Interviewer: The target is acyl carrier protein from Hyphomicrobiales: MIDRIRALLEQQPMISLDFSTITDDTNLYDAGLTSFATVQVMLALEEEFNIEFPEAMLTRRTFSSLSNVADAVSRLTQQAA

The starting antibody Fv, numbered sequentially along each chain, is: VH: EVKLLESGPGLVAPSESLSITCTISGFSLTEFGVSWIRQPPGKGLEWLGVIWENGSTYFNSLFKSRLSITRDNSKSQVFLEMDSLQTDDTAMYYCAKINFLIAIEYWGQGTSVTVSS VL: EIVMTQSPKFMSTSIGDRVNITCKATQNIKKAVTWYQQKPGQSPQALIFLASFRFTGVPARFTGSGSGTDFTLTINNVKSEDLADYFCLQYYSQIGTFGSGTKLEIK

Co-folded model of the target and the binder:
């Protein structure tokens, strides 16, 4: 899950992060993730995993690390099943 | 409570520069971006540019040669600079807070700028 | 450069009616659309974000729909206070683009 999400985010041209320096628990905002890039991440995840984030999950914490993103995506893919 | 207040010169002569200060409260410039928008009298909204929470800036391509957006985080201020004003730059100028989901959410009241000799 | 084509430019309606305002993007912008209301003499106020979520305090009679290139703001049960200009904004790209606006008049 996390490896797939990492690969997806590395493909996003609007994200200017150096993923070679980012761990699963690295705070992505401290590493330079913008609010703009966060929405790009959210939209890419919805398309890749065929999910829709509920408004309650659209928070800074949800996108603050690869681990937190993976937890949210896992919940949504399990609920869809 | 989120507030934004624009302060500008009101009247500017043609070919001169415009400087507008946006003073914010209720949020940190290091957490949320600020966008600038203008509205010529009786016309629609024109997106001018943005300064993101990391300090990066992006500008409408029609204006980018004339625009500068800077900030002073310790004073909670964002600055719009525009050069070489002409009469068609007459407009209401707004600053606005961008929320976490990059929507422009909270708008200032605007400041009117008239370009006239 | 993403262009937002907004229609209609002008609409006259009656209290209690249902109104649809559309924006079409020149490319797929997924759900990255915000809708704004600007009452006469006021700053714009945010209505809808991510095509369909209402900002806090926005009445339920305002709904947003669409994805991809076609987006609709619907005002159900129009009230006299809904007299305003309405704008869409795309924010899928780093450079935002407003639609040209829709003037809604109430008979």
């Amino acid at each position: 899950m996390i490896d797939r999400i990492r690969a997806l985010l590395e493909q996003q041209p609007m994200i200017s992060l150096d993923f070679s320096t980012i761990t699963d628990d690295t705070n992505l905002y401290d590493a330079g993730l913008t609010s703009f890039a966060t929405v790009q991440v959210m939209l890419a995840l919805e398309e890749e995993f065929n999910i829709e984030f509920p408004e309650a999950m659209l928070t800074r914490r949800t996108f603050s690390s690869l681990s937190n993103v993976a937890d949210a995506v896992s919940r949504l893919t399990q609920q869809a099943a | 409570e989120v507030k934004l207040l624009e302060s500008g010169p009101g009247l500017v002569a043609p070919s001169e520069s415009l400087s507008i200060t946006c003073t914010i409260s209720g949020f940190s410039l290091t957490e949320f971006g600020v966008s600038w928008i203008r509205q010529p009298p009786g016309k629609g909204l024109e997106w001018l540019g943005v300064i993101w929470e990391n300090g990066s800036t992006y500008f409408n391509s029609l204006f980018k040669s004339r625009l500068s957006i800077t900030r002073d985080n310790s004073k909670s201020q964002v600055f719009l600079e525009m050069d070489s004003l002409q009469t068609d730059d007459t407009a209401m100028y707004y600053c606005a807070k961008i929320n976490f989901l990059i929507a422009i959410e909270y708008w200032g009241q605007g400041t009117s700028v008239t370009v006239s000799s | 450069e993403i262009v937002m084509t907004q229609s209609p430019k002008f609409m006259s309606t009656s209290i209690g009616d249902r109104v649809n305002i559309t924006c079409k993007a020149t490319q797929n912008i997924k759900k990255a659309v915000t809708w704004y209301q600007q009452k006469p003499g006021q700053s714009p106020q945010a209505l809808i974000f991510l095509a369909s979520f209402r900002f806090t305090g926005v009445p339920a009679r305002f709904t947003g729909s669409g994805s991809g290139t076609d987006f609709t703001l619907t005002i159900n049960n129009v009230k006299s206070e809904d007299l305003a200009d309405y704008f869409c904004l795309q924010y899928y790209s780093q450079i935002g683009t407003f639609g040209s606006g829709t003037k809604l008049e109430i008979k």

Designer: All structures and binding effects here are computed predictions, and only experiments could confirm them.

Interviewer: The first candidate carries light-chain Ala32Val, in CDR-L1. How does it do?

Designer: The mutation is computed to be favorable. Alanine only grazes the target's Leu43, whereas valine rests against it, probably because its extra methyl groups fill a gap beside that hydrophobic helix residue. Elsewhere, heavy-chain Asn54 gains contact with target Thr34, and heavy-chain Leu101 loses target Val39. This becomes the parent sequence.

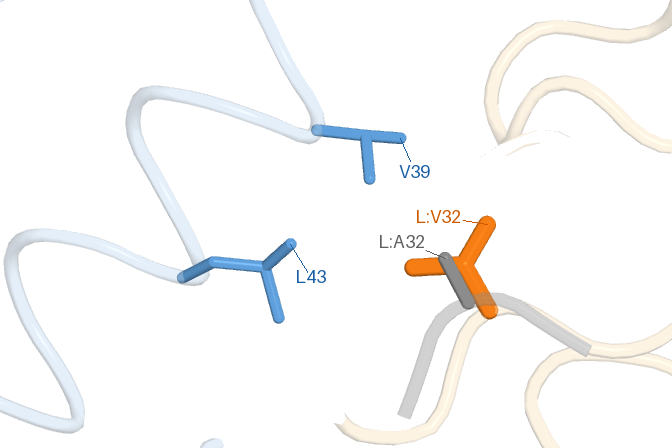
Light-chain Ala32Val beside target Val39 and Leu43, with the old side chain gray, the new one orange and the target's residues blue. Dashes in these pictures mark polar contacts in a single prediction; the text counts only contacts that most of the models share.

Interviewer: What about heavy-chain Phe100Leu with light-chain Tyr92Arg, in CDR-H3 and CDR-L3?

Designer: The score is essentially unchanged, so the parent stays. Leucine keeps phenylalanine's contacts with target Tyr29, Thr38, Thr59 and Arg60, trading Phe63 for Ser35. Arginine still lies against target Leu43 and hydrogen-bonds to Gln40, as tyrosine did through its backbone. Both replacements seem able to do much the same job.

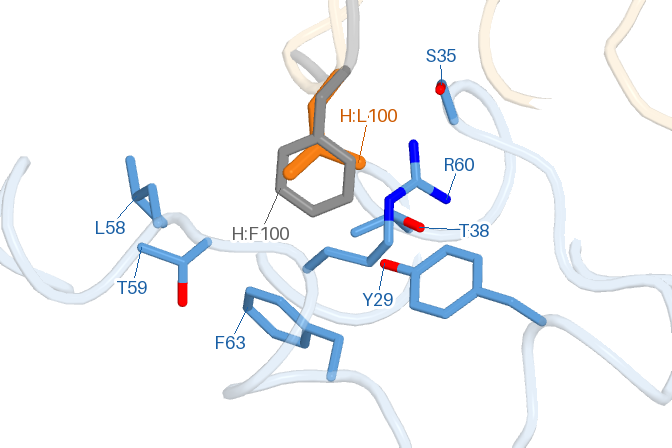
Heavy-chain Phe100Leu among target residues including Tyr29, Thr38, Thr59 and Arg60.

Interviewer: And heavy-chain Leu101Pro, in CDR-H3, with light-chain Phe49Ile, in the framework?

Designer: The modelled interface holds about level, and neither is kept. Proline preserves leucine's nonpolar contact with target Leu58, while isoleucine gives up phenylalanine's contact with target Glu55. Heavy-chain Phe100 gains target Val39 but loses Tyr29 and Arg60. The framework contact may simply matter little.

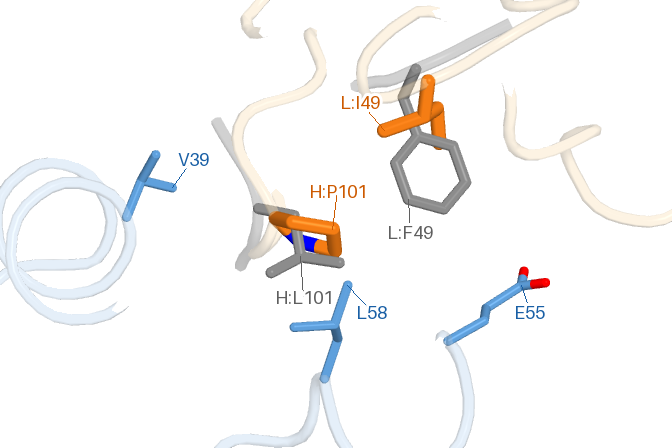
Heavy-chain Leu101Pro and light-chain Phe49Ile with target Val39, Glu55 and Leu58.

Interviewer: How does light-chain Leu50Arg/Phe53Tyr, in CDR-L2, compare?

Designer: It is inferior by the score. Arginine keeps leucine's contact with target Met42 and adds a salt bridge to Glu46, and both new side chains hydrogen-bond to the backbone of the target's own Phe53. However, light-chain Lys31 loses its salt bridge to Glu46, and tyrosine retains target Glu55 but not Leu58. My inference is that the salt bridge merely changes hands while hydrophobic contact is lost.

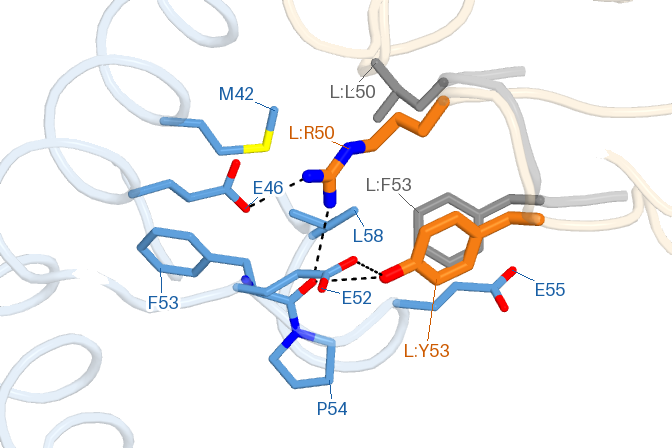
Light-chain Leu50Arg/Phe53Tyr near target Met42, Glu46, Phe53, Glu55 and Leu58.

Interviewer: What happens with heavy-chain Phe100Gln/Ile102Phe, both in CDR-H3?

Designer: The modelled interface deteriorates. Of the broad target patch that Phe100 covers, glutamine retains only Arg60. At position 102, isoleucine touches target Ser35, Phe36 and Val39, while phenylalanine lies over Thr38, Val39 and Met42. Lost nonpolar coverage or the bulky new ring could be responsible, and this pair cannot separate them.

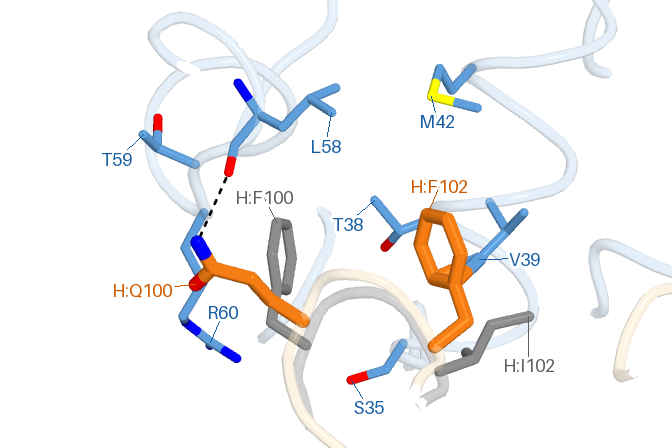
Heavy-chain Phe100Gln/Ile102Phe with target residues including Thr38, Val39, Met42 and Arg60.

Interviewer: Next is light-chain Phe53Arg/Tyr92Ser.

Designer: That is computed to be strongly unfavorable. Arginine leaves phenylalanine's target partners, Glu55 and Leu58, for contact with Glu52 and a salt bridge to Glu46. Serine loses tyrosine's contact with target Leu43 and the backbone hydrogen bond to Gln40, and just skims Phe36. Light-chain Lys30 also loses Leu43. The new charge pairing apparently cannot compensate for uncovering hydrophobic surface.

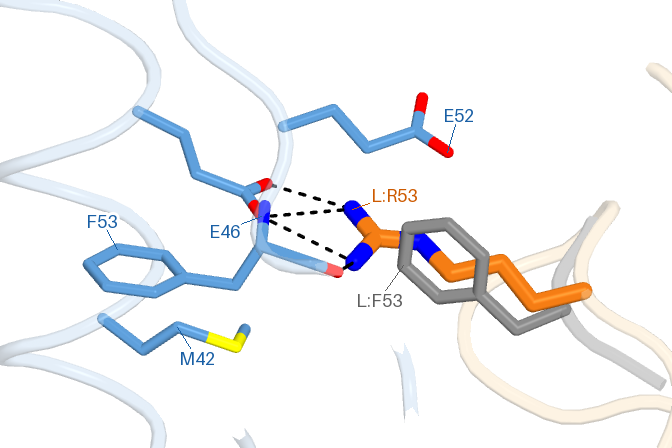
Light-chain Phe53Arg near target Met42, Glu46, Glu52 and Phe53, with the old binder laid onto the new pose.

Interviewer: What does heavy-chain Ile102Ala with light-chain Gln94Leu, in CDR-L3, give?

Designer: The modelled interface improves. Alanine only brushes target Ser35, Phe36 and Val39, which isoleucine contacts fully. Leucine takes over glutamine's contact with Phe36, offering that ring a nonpolar partner. Heavy-chain Asn99 gains a backbone hydrogen bond to Ser35, and both heavy-chain Leu101 and light-chain Val32 reach Val39, although heavy-chain Phe100 loses target Tyr29 and Thr38.

A smaller residue may let its neighbors settle onto the helix, but neither mutation can be credited alone. Both join light-chain Val32 in the parent sequence.

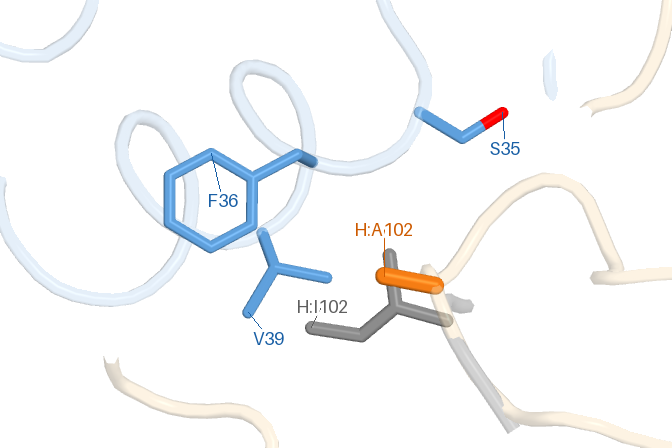
Heavy-chain Ile102Ala facing target Ser35, Phe36 and Val39.

Interviewer: From there, how does heavy-chain Leu101Ser with light-chain Phe53Asn fare?

Designer: By the score it is far inferior. Leucine spans target Val39 and Leu58, while serine hardly reaches Val39. Asparagine has only a faint contact with target Glu55, where phenylalanine covers Glu55 and Leu58. Heavy-chain Asn99 also loses its hydrogen bond, and light-chain Val32 loses target Leu43. Small polar side chains probably leave Leu58 without the hydrophobic cover it needs.

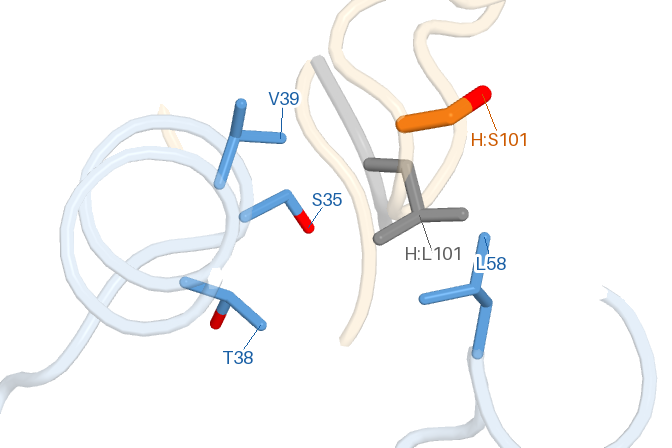
Heavy-chain Leu101Ser with target Ser35, Thr38, Val39 and Leu58.

Interviewer: And heavy-chain Ala102Tyr on its own?

Designer: The modelled interface deteriorates sharply. Tyrosine makes fuller contact than alanine with target Ser35, Phe36 and Val39, yet heavy-chain Glu53 loses its close fit against Ser35, and light-chain Val32 loses target Leu43. I infer that the ring is too large here and displaces its neighbors. That would also fit the earlier candidate with phenylalanine at this position.

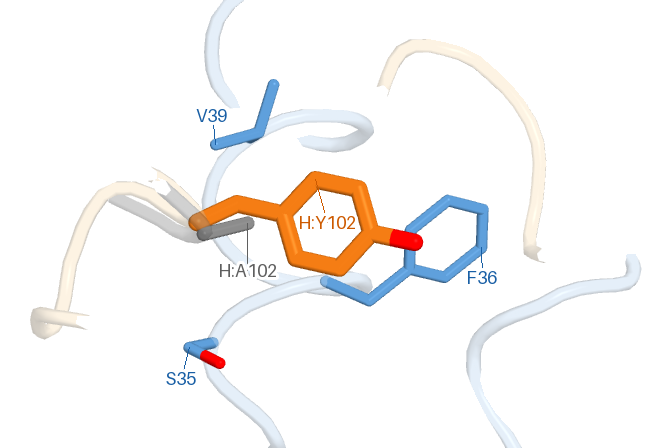
Heavy-chain Ala102Tyr facing target Ser35, Phe36 and Val39.

Interviewer: What about heavy-chain Glu31His/Phe32Glu, in CDR-H1?

Designer: It comes out about even, and the parent stands. Glu31 has a backbone hydrogen bond to target Arg60, whereas histidine only skims Arg60 and Ser35. Phe32 is marginally in touch with Arg60, and the glutamate replacing it finds no lasting partner. Putting an acid near an arginine does not guarantee a salt bridge.

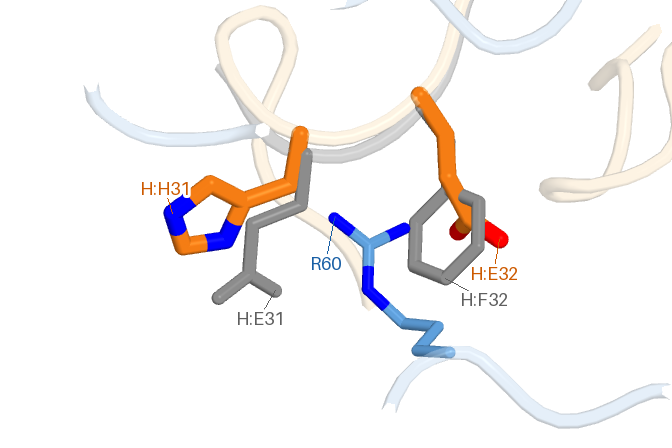
Heavy-chain Glu31His/Phe32Glu near target Arg60.

Interviewer: Does heavy-chain Phe32Tyr make a difference?

Designer: It is computed to be neutral and is not kept. Either ring only grazes target Arg60, and the added hydroxyl makes no hydrogen bond to the target. This position appears peripheral.

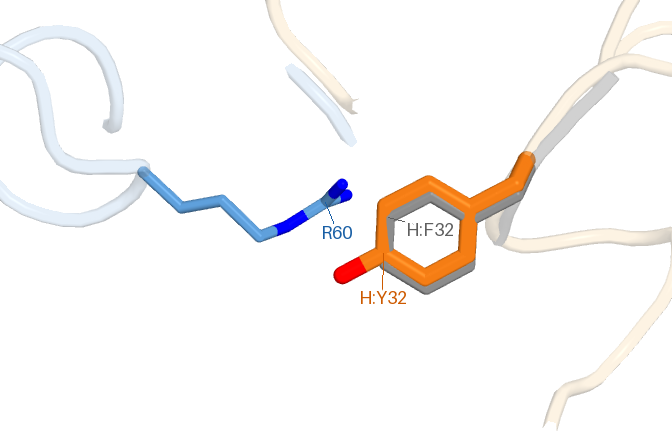
Heavy-chain Phe32Tyr near target Arg60.

Interviewer: Then comes heavy-chain Trp52Ile, in CDR-H2, with light-chain Val32Tyr.

Designer: The pair is computed to be unfavorable. Isoleucine keeps tryptophan's contact with target Phe36 and adds Thr34, while tyrosine touches target Val39 and Leu43 just as valine does. The losses lie elsewhere: the backbone hydrogen bonds from heavy-chain Asn99 to Ser35 and light-chain Tyr92 to Gln40 disappear, as does heavy-chain Leu101's contact with target Leu58. The changes in size may shift how the antibody sits, though either mutation could be the cause.

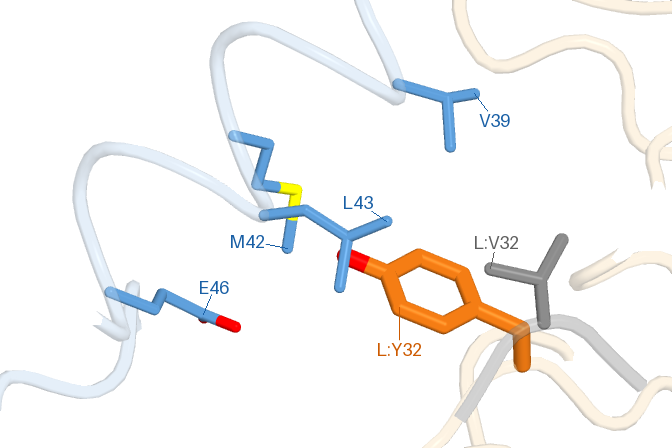
Light-chain Val32Tyr with target Val39, Met42, Leu43 and Glu46.

Interviewer: How about light-chain Phe49Leu?

Designer: The score hardly moves, so the parent is retained. Phenylalanine by now only brushes target Glu55, and leucine makes no persistent target contact. Together with the earlier isoleucine, this suggests that the ring contributes little.

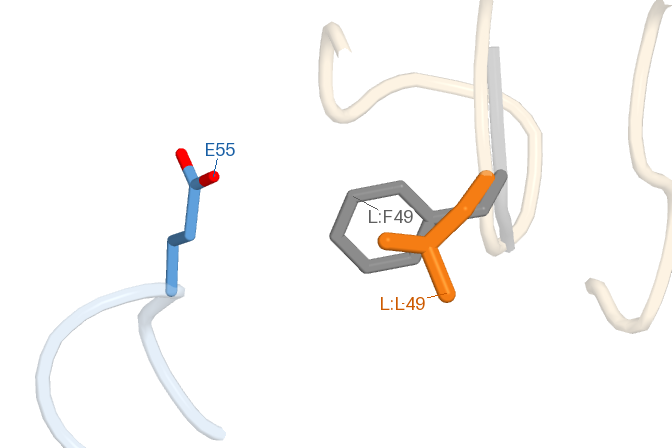
Light-chain Phe49Leu near target Glu55.

Interviewer: What is the result for heavy-chain Leu101Asp?

Designer: This candidate is inferior by the score. Aspartate loses leucine's contact with target Leu58 and scarcely meets Val39, and heavy-chain Asn99's hydrogen bond to Ser35 goes too. Heavy-chain Phe100 gains target Thr38 and Phe63, apparently without making up the loss. A charged group seems ill suited to this nonpolar patch. That fits the poor result with serine and the tolerance of proline, although both of those came with a second mutation.

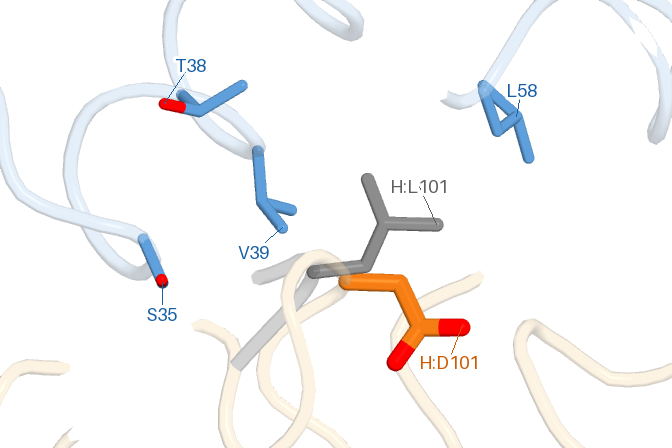
Heavy-chain Leu101Asp with target Ser35, Thr38, Val39 and Leu58.

Interviewer: And light-chain Tyr91His, in CDR-L3?

Designer: The modelled interface is much the same, and the mutation is not carried forward. Both rings have only a glancing contact with target Phe36, so the exchange probably has little to act on.

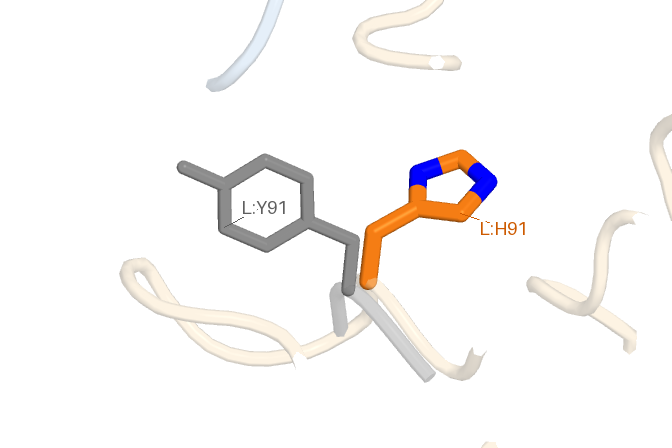
Light-chain Tyr91His, with no target residue close enough to be drawn.

Interviewer: Which design is best overall?

Designer: It is the one with heavy-chain Ile102Ala and light-chain Ala32Val/Gln94Leu. It is far superior to the start by the score, and its interface is predicted with confidence. Its sequence is: VH: EVKLLESGPGLVAPSESLSITCTISGFSLTEFGVSWIRQPPGKGLEWLGVIWENGSTYFNSLFKSRLSITRDNSKSQVFLEMDSLQTDDTAMYYCAKINFLAAIEYWGQGTSVTVSS VL: EIVMTQSPKFMSTSIGDRVNITCKATQNIKKVVTWYQQKPGQSPQALIFLASFRFTGVPARFTGSGSGTDFTLTINNVKSEDLADYFCLQYYSLIGTFGSGTKLEIK

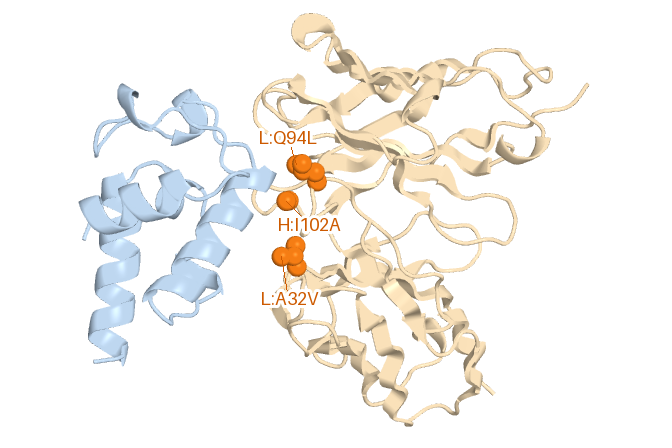
The final complex, with the target pale blue, the binder pale orange and the side chains that differ from the start as orange spheres.

Interviewer: So what does this target want from a binder?

Designer: The predictions favor well-fitted nonpolar cover for the target's Phe36, Val39, Met42, Leu43 and Leu58. Light-chain Val32 suits Val39 and Leu43, while heavy-chain Leu101 spans Val39 and Leu58. Heavy-chain Trp52 and light-chain Leu94 meet Phe36, light-chain Leu50 covers Met42, and light-chain Phe53 shares Leu58. Heavy-chain position 100, beside target Thr59 and Arg60, appears to accept phenylalanine or leucine, and heavy-chain position 102 seems best kept small.

Around that core, the favored design has hydrogen bonds from heavy-chain Glu53 and Asn99 to target Ser35, and from the light-chain Tyr92 backbone to Gln40. Light-chain Lys31 supplies a salt bridge to target Glu46.

The predictions argue against an aromatic ring at heavy-chain 102, a charged or small polar residue at heavy-chain 101, and, less certainly, trading the nonpolar CDR-L2 contacts for polar ones. Heavy-chain 31 and 32 and light-chain 49 and 91 tolerate the mutations tried but offer no predicted gain.